Side-chain replacements in a minibinder against the SMAP1 Arf-GAP domain

How can a small helical protein cover exposed hydrophobic side chains while accommodating the charged and polar groups around them? That is the problem at this site on the Arf-GAP domain of human stromal membrane-associated protein 1 (SMAP1), where tryptophan, isoleucine and leucine lie among arginines, asparagines and acidic residues.

Target sequence: QLILSKLLREEDNKYCADCEAKGPRWASWNIGVFICIRCAGIHRNLGVHISRVKSVNLDQWTAEQIQCMQDMGNTKARLLYEANLPENFRRPQTDQAVEFFIRDKYEKKKYYDKNAIAI

Starting binder, 71 residues: SEEEIREIREILAELFAELRTLEEYYQRILREMREKGANPKLVELARDLKAMIKRAERLIAEWREALRRAQ

Predicted complex (target, then binder):
């Protein structure tokens, strides 16, 4: 509620972690990212073992789930999950391209580097 | 109080914006099912979107009542 609203005011949380659409109001609380409704739908198709999706405004949040969002957020998640993007990477725009990117990013962890956040 | 009224209005603004987003996406999924056929994933998504729309509408009604009482 108030905590999530404050988090959404942080610059990187103002844009969907995956497609950068303005004003995300959904989240994957176990990954710790704020995402738009389209990407939330794609995350749901990944399965709960990969991504657990909630609406910021329409669902009830536990303190643990809120803490996960406080501990991560879109800035850190980008550093971890997009650490190894190719130099000529361009953010996907179409639904199908976004879906492939999300699967590569979270299901396959193709660009992931757990050591990207040293501090 | 005036601060309470302000908070309720902010909540309502967010809920209305979310409802609009849900309705747009729901209609897009219905159109896709009509054009490409209803597969199980699209049917489930459409059902879930409809449920979230109903929840948003219920929350809006509850907060509008709270606003009326605070005024």
């Amino acid at each position: 509620q108030l905590i999530l609203s404050k988090l959404l005011r942080e610059e990187d949380n103002k844009y969907c972690a995956d497609c950068e659409a303005k004003g995300p109001r959904w989240a994957s609380w176990n990954i710790g990212v704020f995402i738009c409704i389209r990407c939330a739908g794609i995350h749901r198709n990944l399965g709960v073992h990969i991504s657990r999706v909630k609406s910021v405004n329409l669902d009830q949040w536990t303190a643990e789930q809120i803490q996960c969002m406080q501990d991560m957020g879109n800035t850190k998640a980008r550093l971890l999950y997009e650490a190894n993007l190719p130099e000529n990477f361009r953010r996907p725009q179409t639904d199908q391209a976004v879906e492939f990117f999300i699967r590569d990013k979270y299901e396959k962890k193709k660009y992931y580097d757990k050591n990207a956040i040293a501090i | 109080s005036e601060e309470e009224i302000r908070e309720i209005r902010e909540i309502l603004a967010e809920l209305f914006a979310e409802l609009r987003t849900l309705e747009e996406y729901y209609q897009r999924i219905l159109r896709e099912m009509r054009e490409k056929g209803a597969n199980p994933k699209l049917v489930e998504l459409a059902r879930d979107l409809k449920a979230m729309i109903k929840r948003a509408e219920r929350l809006i009604a509850e907060w509008r009542e709270a606003l009326r009482r605070a005024q």

All structures and binding outcomes here are computed predictions, not measurements. Each design makes replacements in the current lead, which at first is the starting binder, and is compared with it.

1. What does Y25W do in the binder's first helix? Result: computed binding is essentially unchanged, and the starting binder remains the current lead. Tryptophan rests against the target's Ile37 and Arg38 just as tyrosine does, while binder Thr21 and Leu22 lose contact with that isoleucine. The larger ring seems to offer no net advantage.

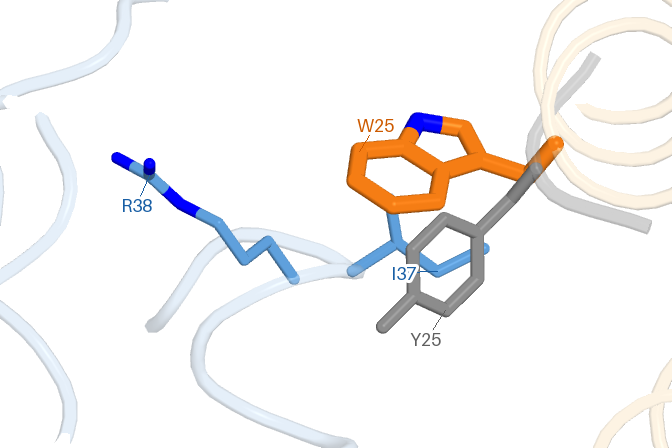
Close-up of Y25W beside target Ile37 and Arg38, with the old side chain gray, the new one orange and target residues blue. Only one of the repeated predictions is pictured each time, with dashes for its possible hydrogen bonds; the text counts only contacts that most of the models share.

2. What if that tryptophan comes as part of T21Y/Y25W/A56M? Result: a large predicted loss. Binder Thr21 and Ala56 originally sit against target Ile37 and Leu58 respectively, but this design has no reliable bound arrangement. Since Y25W alone is tolerated, crowding at position 21 or 56 is a plausible cause.

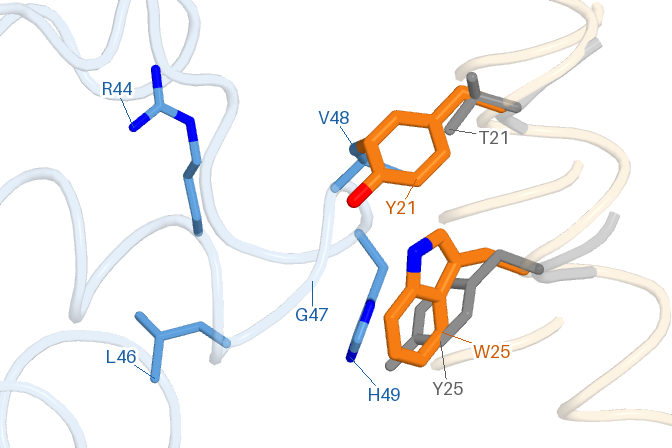
Y25W and T21Y with target Arg44, Leu46, Gly47, Val48 and His49, the old binder superimposed on the new pose.

3. How does E7A/R28W/K41A fare? Result: computed binding goes down sharply, and the binder's placement becomes uncertain. In the current lead, Glu7 has no lasting target contact, Arg28 forms a salt bridge with target Asp95, and Lys41 lies near the similarly charged target Arg103. Removing the salt bridge is a likely cost, though the three effects cannot be separated.

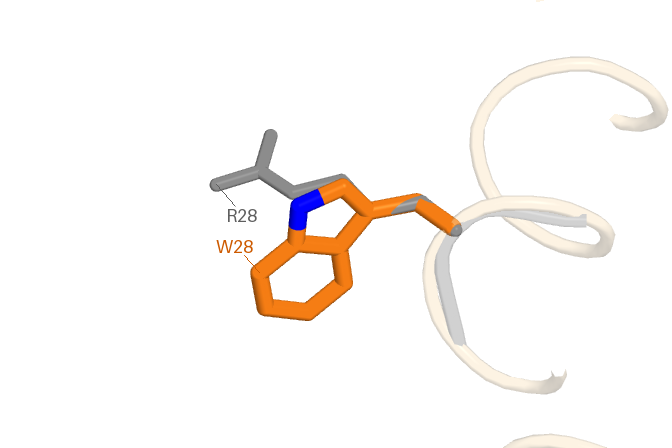
Close-up of R28W, with the old binder superimposed on the new pose.

4. What follows from shortening an acidic side chain in the first helix with E18D? Result: a predicted gain, making this the current lead. Binder Glu18 hydrogen-bonds to target Trp26 and leans on Leu58. Aspartate instead forms a salt bridge with target Arg25 and a hydrogen bond with Asn57. Being one methylene shorter apparently places the carboxylate better between these polar partners.

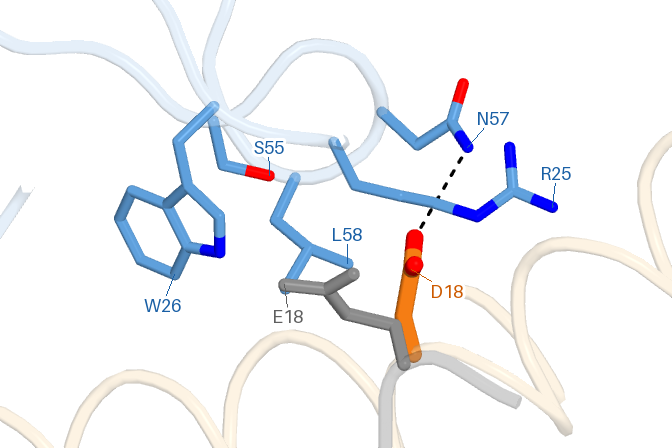
E18D among target Arg25, Trp26, Ser55, Asn57 and Leu58.

5. Do the conservative replacements E14D/D48E/L59V matter? Result: computed binding holds about level, so they are not kept. Binder Glu14 lies against target Arg25 and hydrogen-bonds to Asn57, whereas Asp14 makes a salt bridge with that arginine. Glu48 keeps the salt bridge to target Arg44 without aspartate's packing, and Val59 still touches target Leu58. Preserving each side chain's character may be enough here.

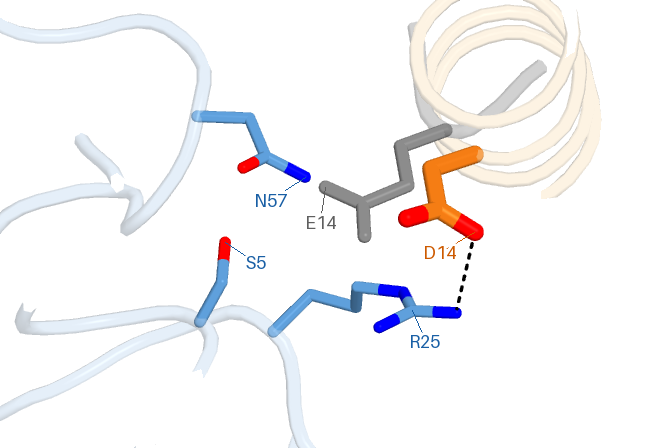
E14D with target Ser5, Arg25 and Asn57.

6. What happens with R55Y in the second helix? Result: this single replacement brings a large predicted loss. Binder Arg55 lies along target Leu58 and hydrogen-bonds to its backbone, while the tyrosine design finds no dependable pose. Arginine combines a flexible hydrocarbon stem with a hydrogen-bonding tip, a geometry that a rigid ring probably cannot reproduce.

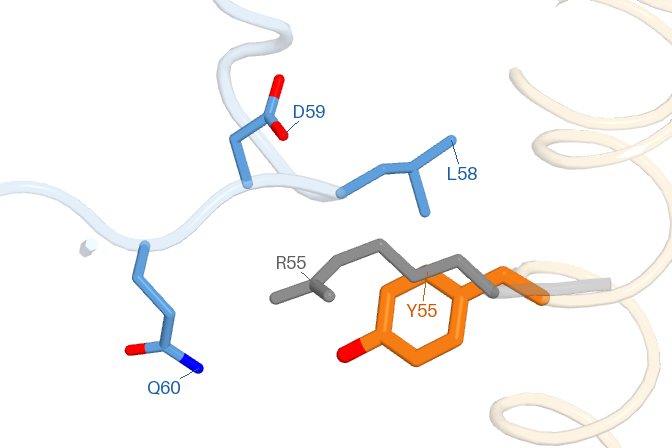
R55Y beside target Leu58, Asp59 and Gln60.

7. What about an aromatic residue on each helix, D18W/L49Y? Result: computed binding falls steeply. Tryptophan removes the carboxylate linking binder Asp18 to target Arg25 and Asn57, and tyrosine replaces Leu49, which only grazes target Ile37. Lost polar contacts or added bulk could be responsible, but the new pose is too uncertain to tell.

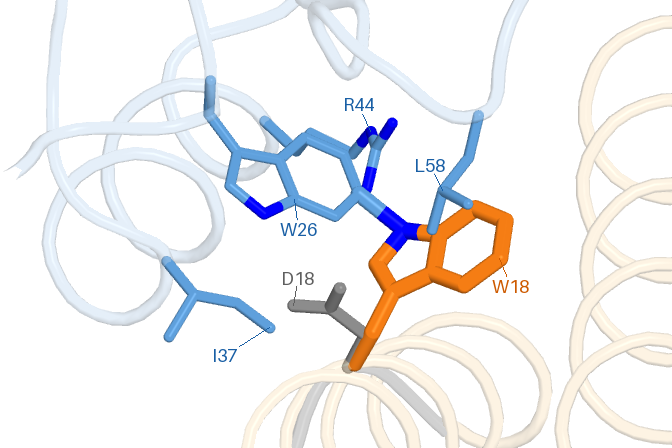
D18W with target Trp26, Ile37, Arg44 and Leu58, the old binder overlaid on the new pose.

8. How does the binder respond to D18M/Y25M/A56I? Result: the predicted loss is again large, with no trustworthy placement. The binder gives up the charge of Asp18 and the Tyr25 ring that covers target Ile37 and Arg38, while a branched side chain replaces the alanine beside target Leu58. Any of these could contribute.

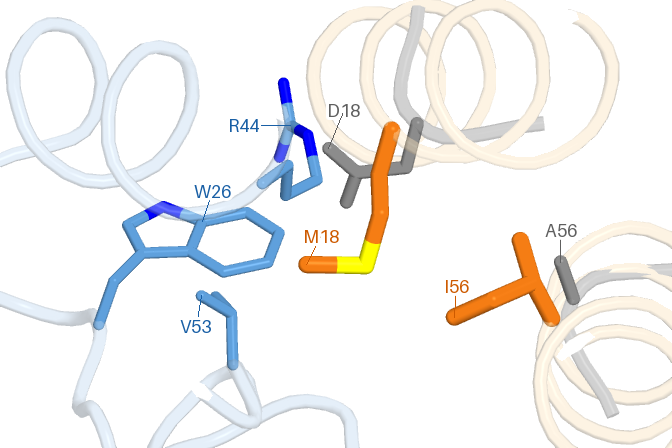
D18M and A56I with target Trp26, Arg44 and Val53, the old binder overlaid on the new pose.

9. What does E44K/M52Y do in the second helix? Result: computed binding goes up greatly, and this design becomes the current lead. Binder Tyr52 keeps methionine's contacts with target Trp26 and Leu58, adding packing and a hydrogen bond to Asp59. Binder Glu44 has no steady partner, and its replacement, Lys44, sits near the like charge of target Arg44. Elsewhere, binder Asp18 reaches target Leu58, and Glu14 loses its hydrogen bond to target Asn57. Tyrosine seems well suited to a hydrophobic patch with a polar edge, although neither replacement is tested alone.

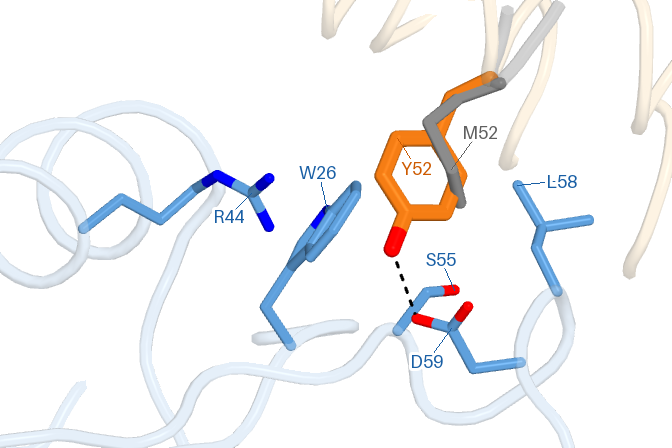
M52Y among target Trp26, Arg44, Ser55, Leu58 and Asp59.

10. What is the effect of neighboring rings in the first helix, E14Y/L15F? Result: a predicted loss. Binder Phe15 meets target Asn57 and Leu58, where leucine hardly reaches. Tyr14, however, keeps only the backbone hydrogen bond to target Arg25 and forfeits the salt bridge. Binder Lys41 also parts from target Asn45 and Glu99. The extra packing apparently fails to repay the lost charge pairs.

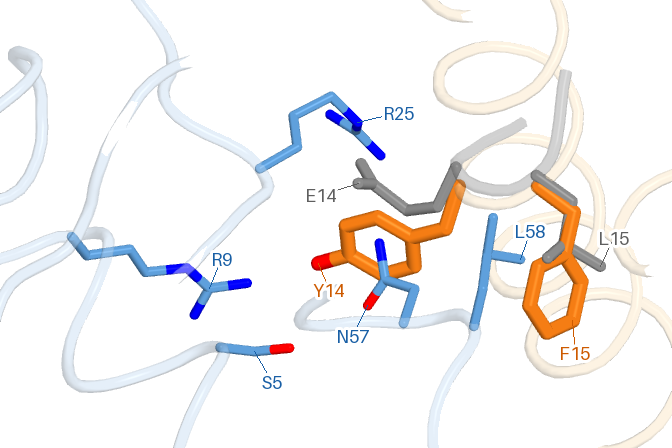
E14Y and L15F with target Ser5, Arg9, Arg25, Asn57 and Leu58.

11. What if Y25D exchanges a ring for an acid? Result: computed binding goes down. Binder Asp25 still touches target Ile37 but loses Arg38, despite their opposite charges. Among other shifts, the salt bridge from binder Asp48 to target Arg44 disappears. Together with the tolerance of tryptophan, this suggests that position 25 needs a broad packing surface more than a negative charge.

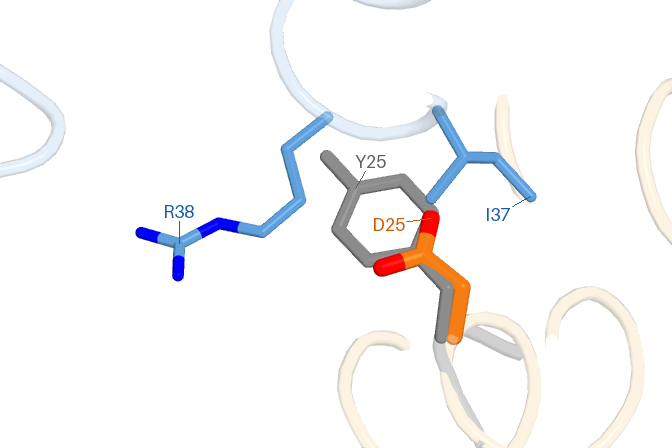
Y25D beside target Ile37 and Arg38.

12. What comes of enlarging two alanines with A17Q/A56F? Result: a large predicted loss, leaving the binder without a well-defined pose. Binder Ala17 only brushes target Arg25, whereas Ala56 sits directly against target Leu58. As in designs 2 and 8, a bigger residue at position 56 may not fit, though each case includes other replacements.

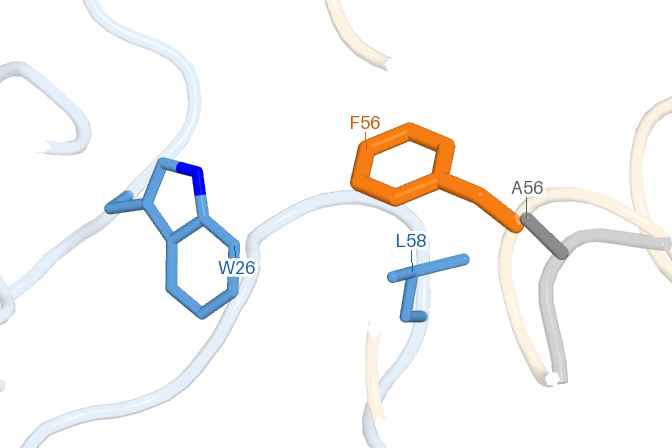
A56F beside target Trp26 and Leu58.

13. How does I5V/K36Q/Y52P compare? Result: computed binding drops far below that of the current lead. Binder positions 5 and 36 make no steady target contact before or after. Pro52 still touches target Trp26 but loses tyrosine's contacts with Leu58 and Asp59, including the hydrogen bond. Proline also tends to disrupt helices, making it the likeliest cause.

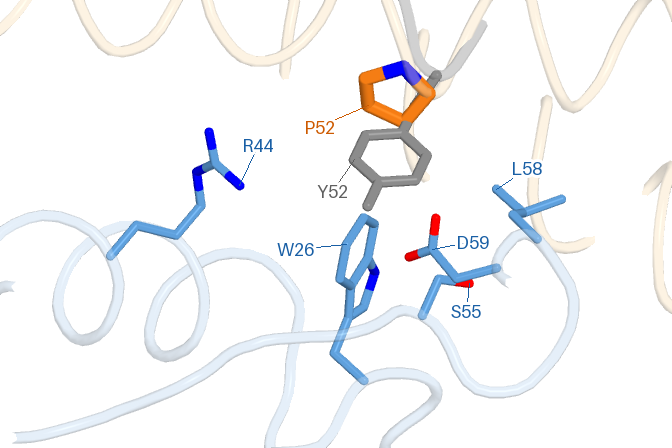
Y52P among target Trp26, Arg44, Ser55, Leu58 and Asp59.

14. What does A17I/T21D/L49F change across the two helices? Result: a predicted gain, and this design takes over as the current lead. Binder Ile17 settles against target Arg25, which alanine scarcely reaches, while Asp21, like threonine, only skims the target. Phe49 extends leucine's contact with target Ile37 to Trp26, Gly41 and Arg44, and binder Leu45 now meets target Gly41 and Asn45. Fuller packing probably explains the gain, but no replacement can take sole credit.

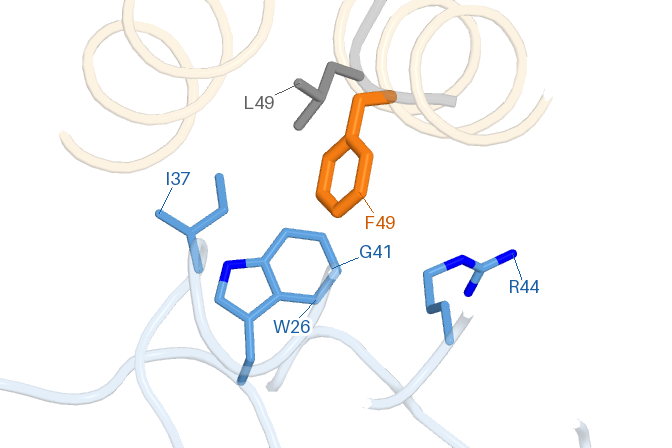
L49F among target Trp26, Ile37, Gly41 and Arg44.

15. What happens with E14Q/F49L/L59E? Result: computed binding goes down, so the current lead stands. Binder Gln14 hydrogen-bonds to target Arg25 but cannot form glutamate's salt bridge. Leu49 reduces phenylalanine's broad contact to a glancing touch on target Ile37, and Glu59 largely loses leucine's packing against target Leu58. All three could plausibly contribute.

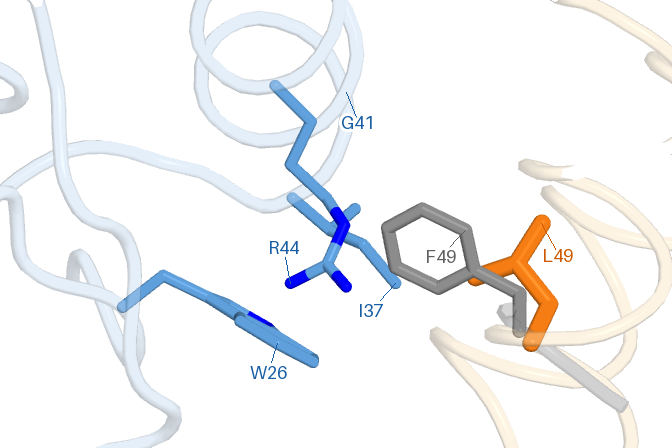
F49L among target Trp26, Ile37, Gly41 and Arg44.

The best design overall is design 14, which carries A17I/E18D/T21D/E44K/L49F/M52Y. It shows a large predicted gain over the starting binder, and its interface is modelled with confidence.

Final sequence: SEEEIREIREILAELFIDLRDLEEYYQRILREMREKGANPKLVKLARDFKAYIKRAERLIAEWREALRRAQ

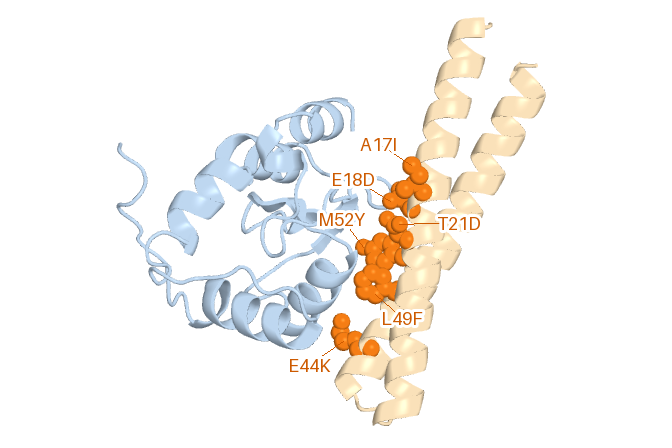
The whole final complex, with the target pale blue, the binder pale orange and side chains that differ from the start shown as orange spheres.

What does this target want from a binder? The predictions favor aromatic cover for its hydrophobic surface: binder Tyr25 over target Ile37 and Arg38, Phe49 against target Trp26 and Ile37, and Tyr52 across target Trp26 and Leu58 with a hydrogen bond to Asp59. Around target Leu58, they favor binder Arg55 for its backbone hydrogen bond, a small residue at 56 and an aliphatic one at 59.

At the polar edges, they favor acids at binder positions 14 and 18 facing target Arg25, with aspartate preferred at 18 and Ile17 packed alongside. The best design also pairs binder Arg28, Lys41 and Asp48 with target Asp95, Glu99 and Arg44, respectively. Single replacements argue against tyrosine at binder position 55 and aspartate at 25. Combined replacements suggest, less firmly, avoiding bulk at 56, proline at 52 and removal of the charges at 14, 18 and 28.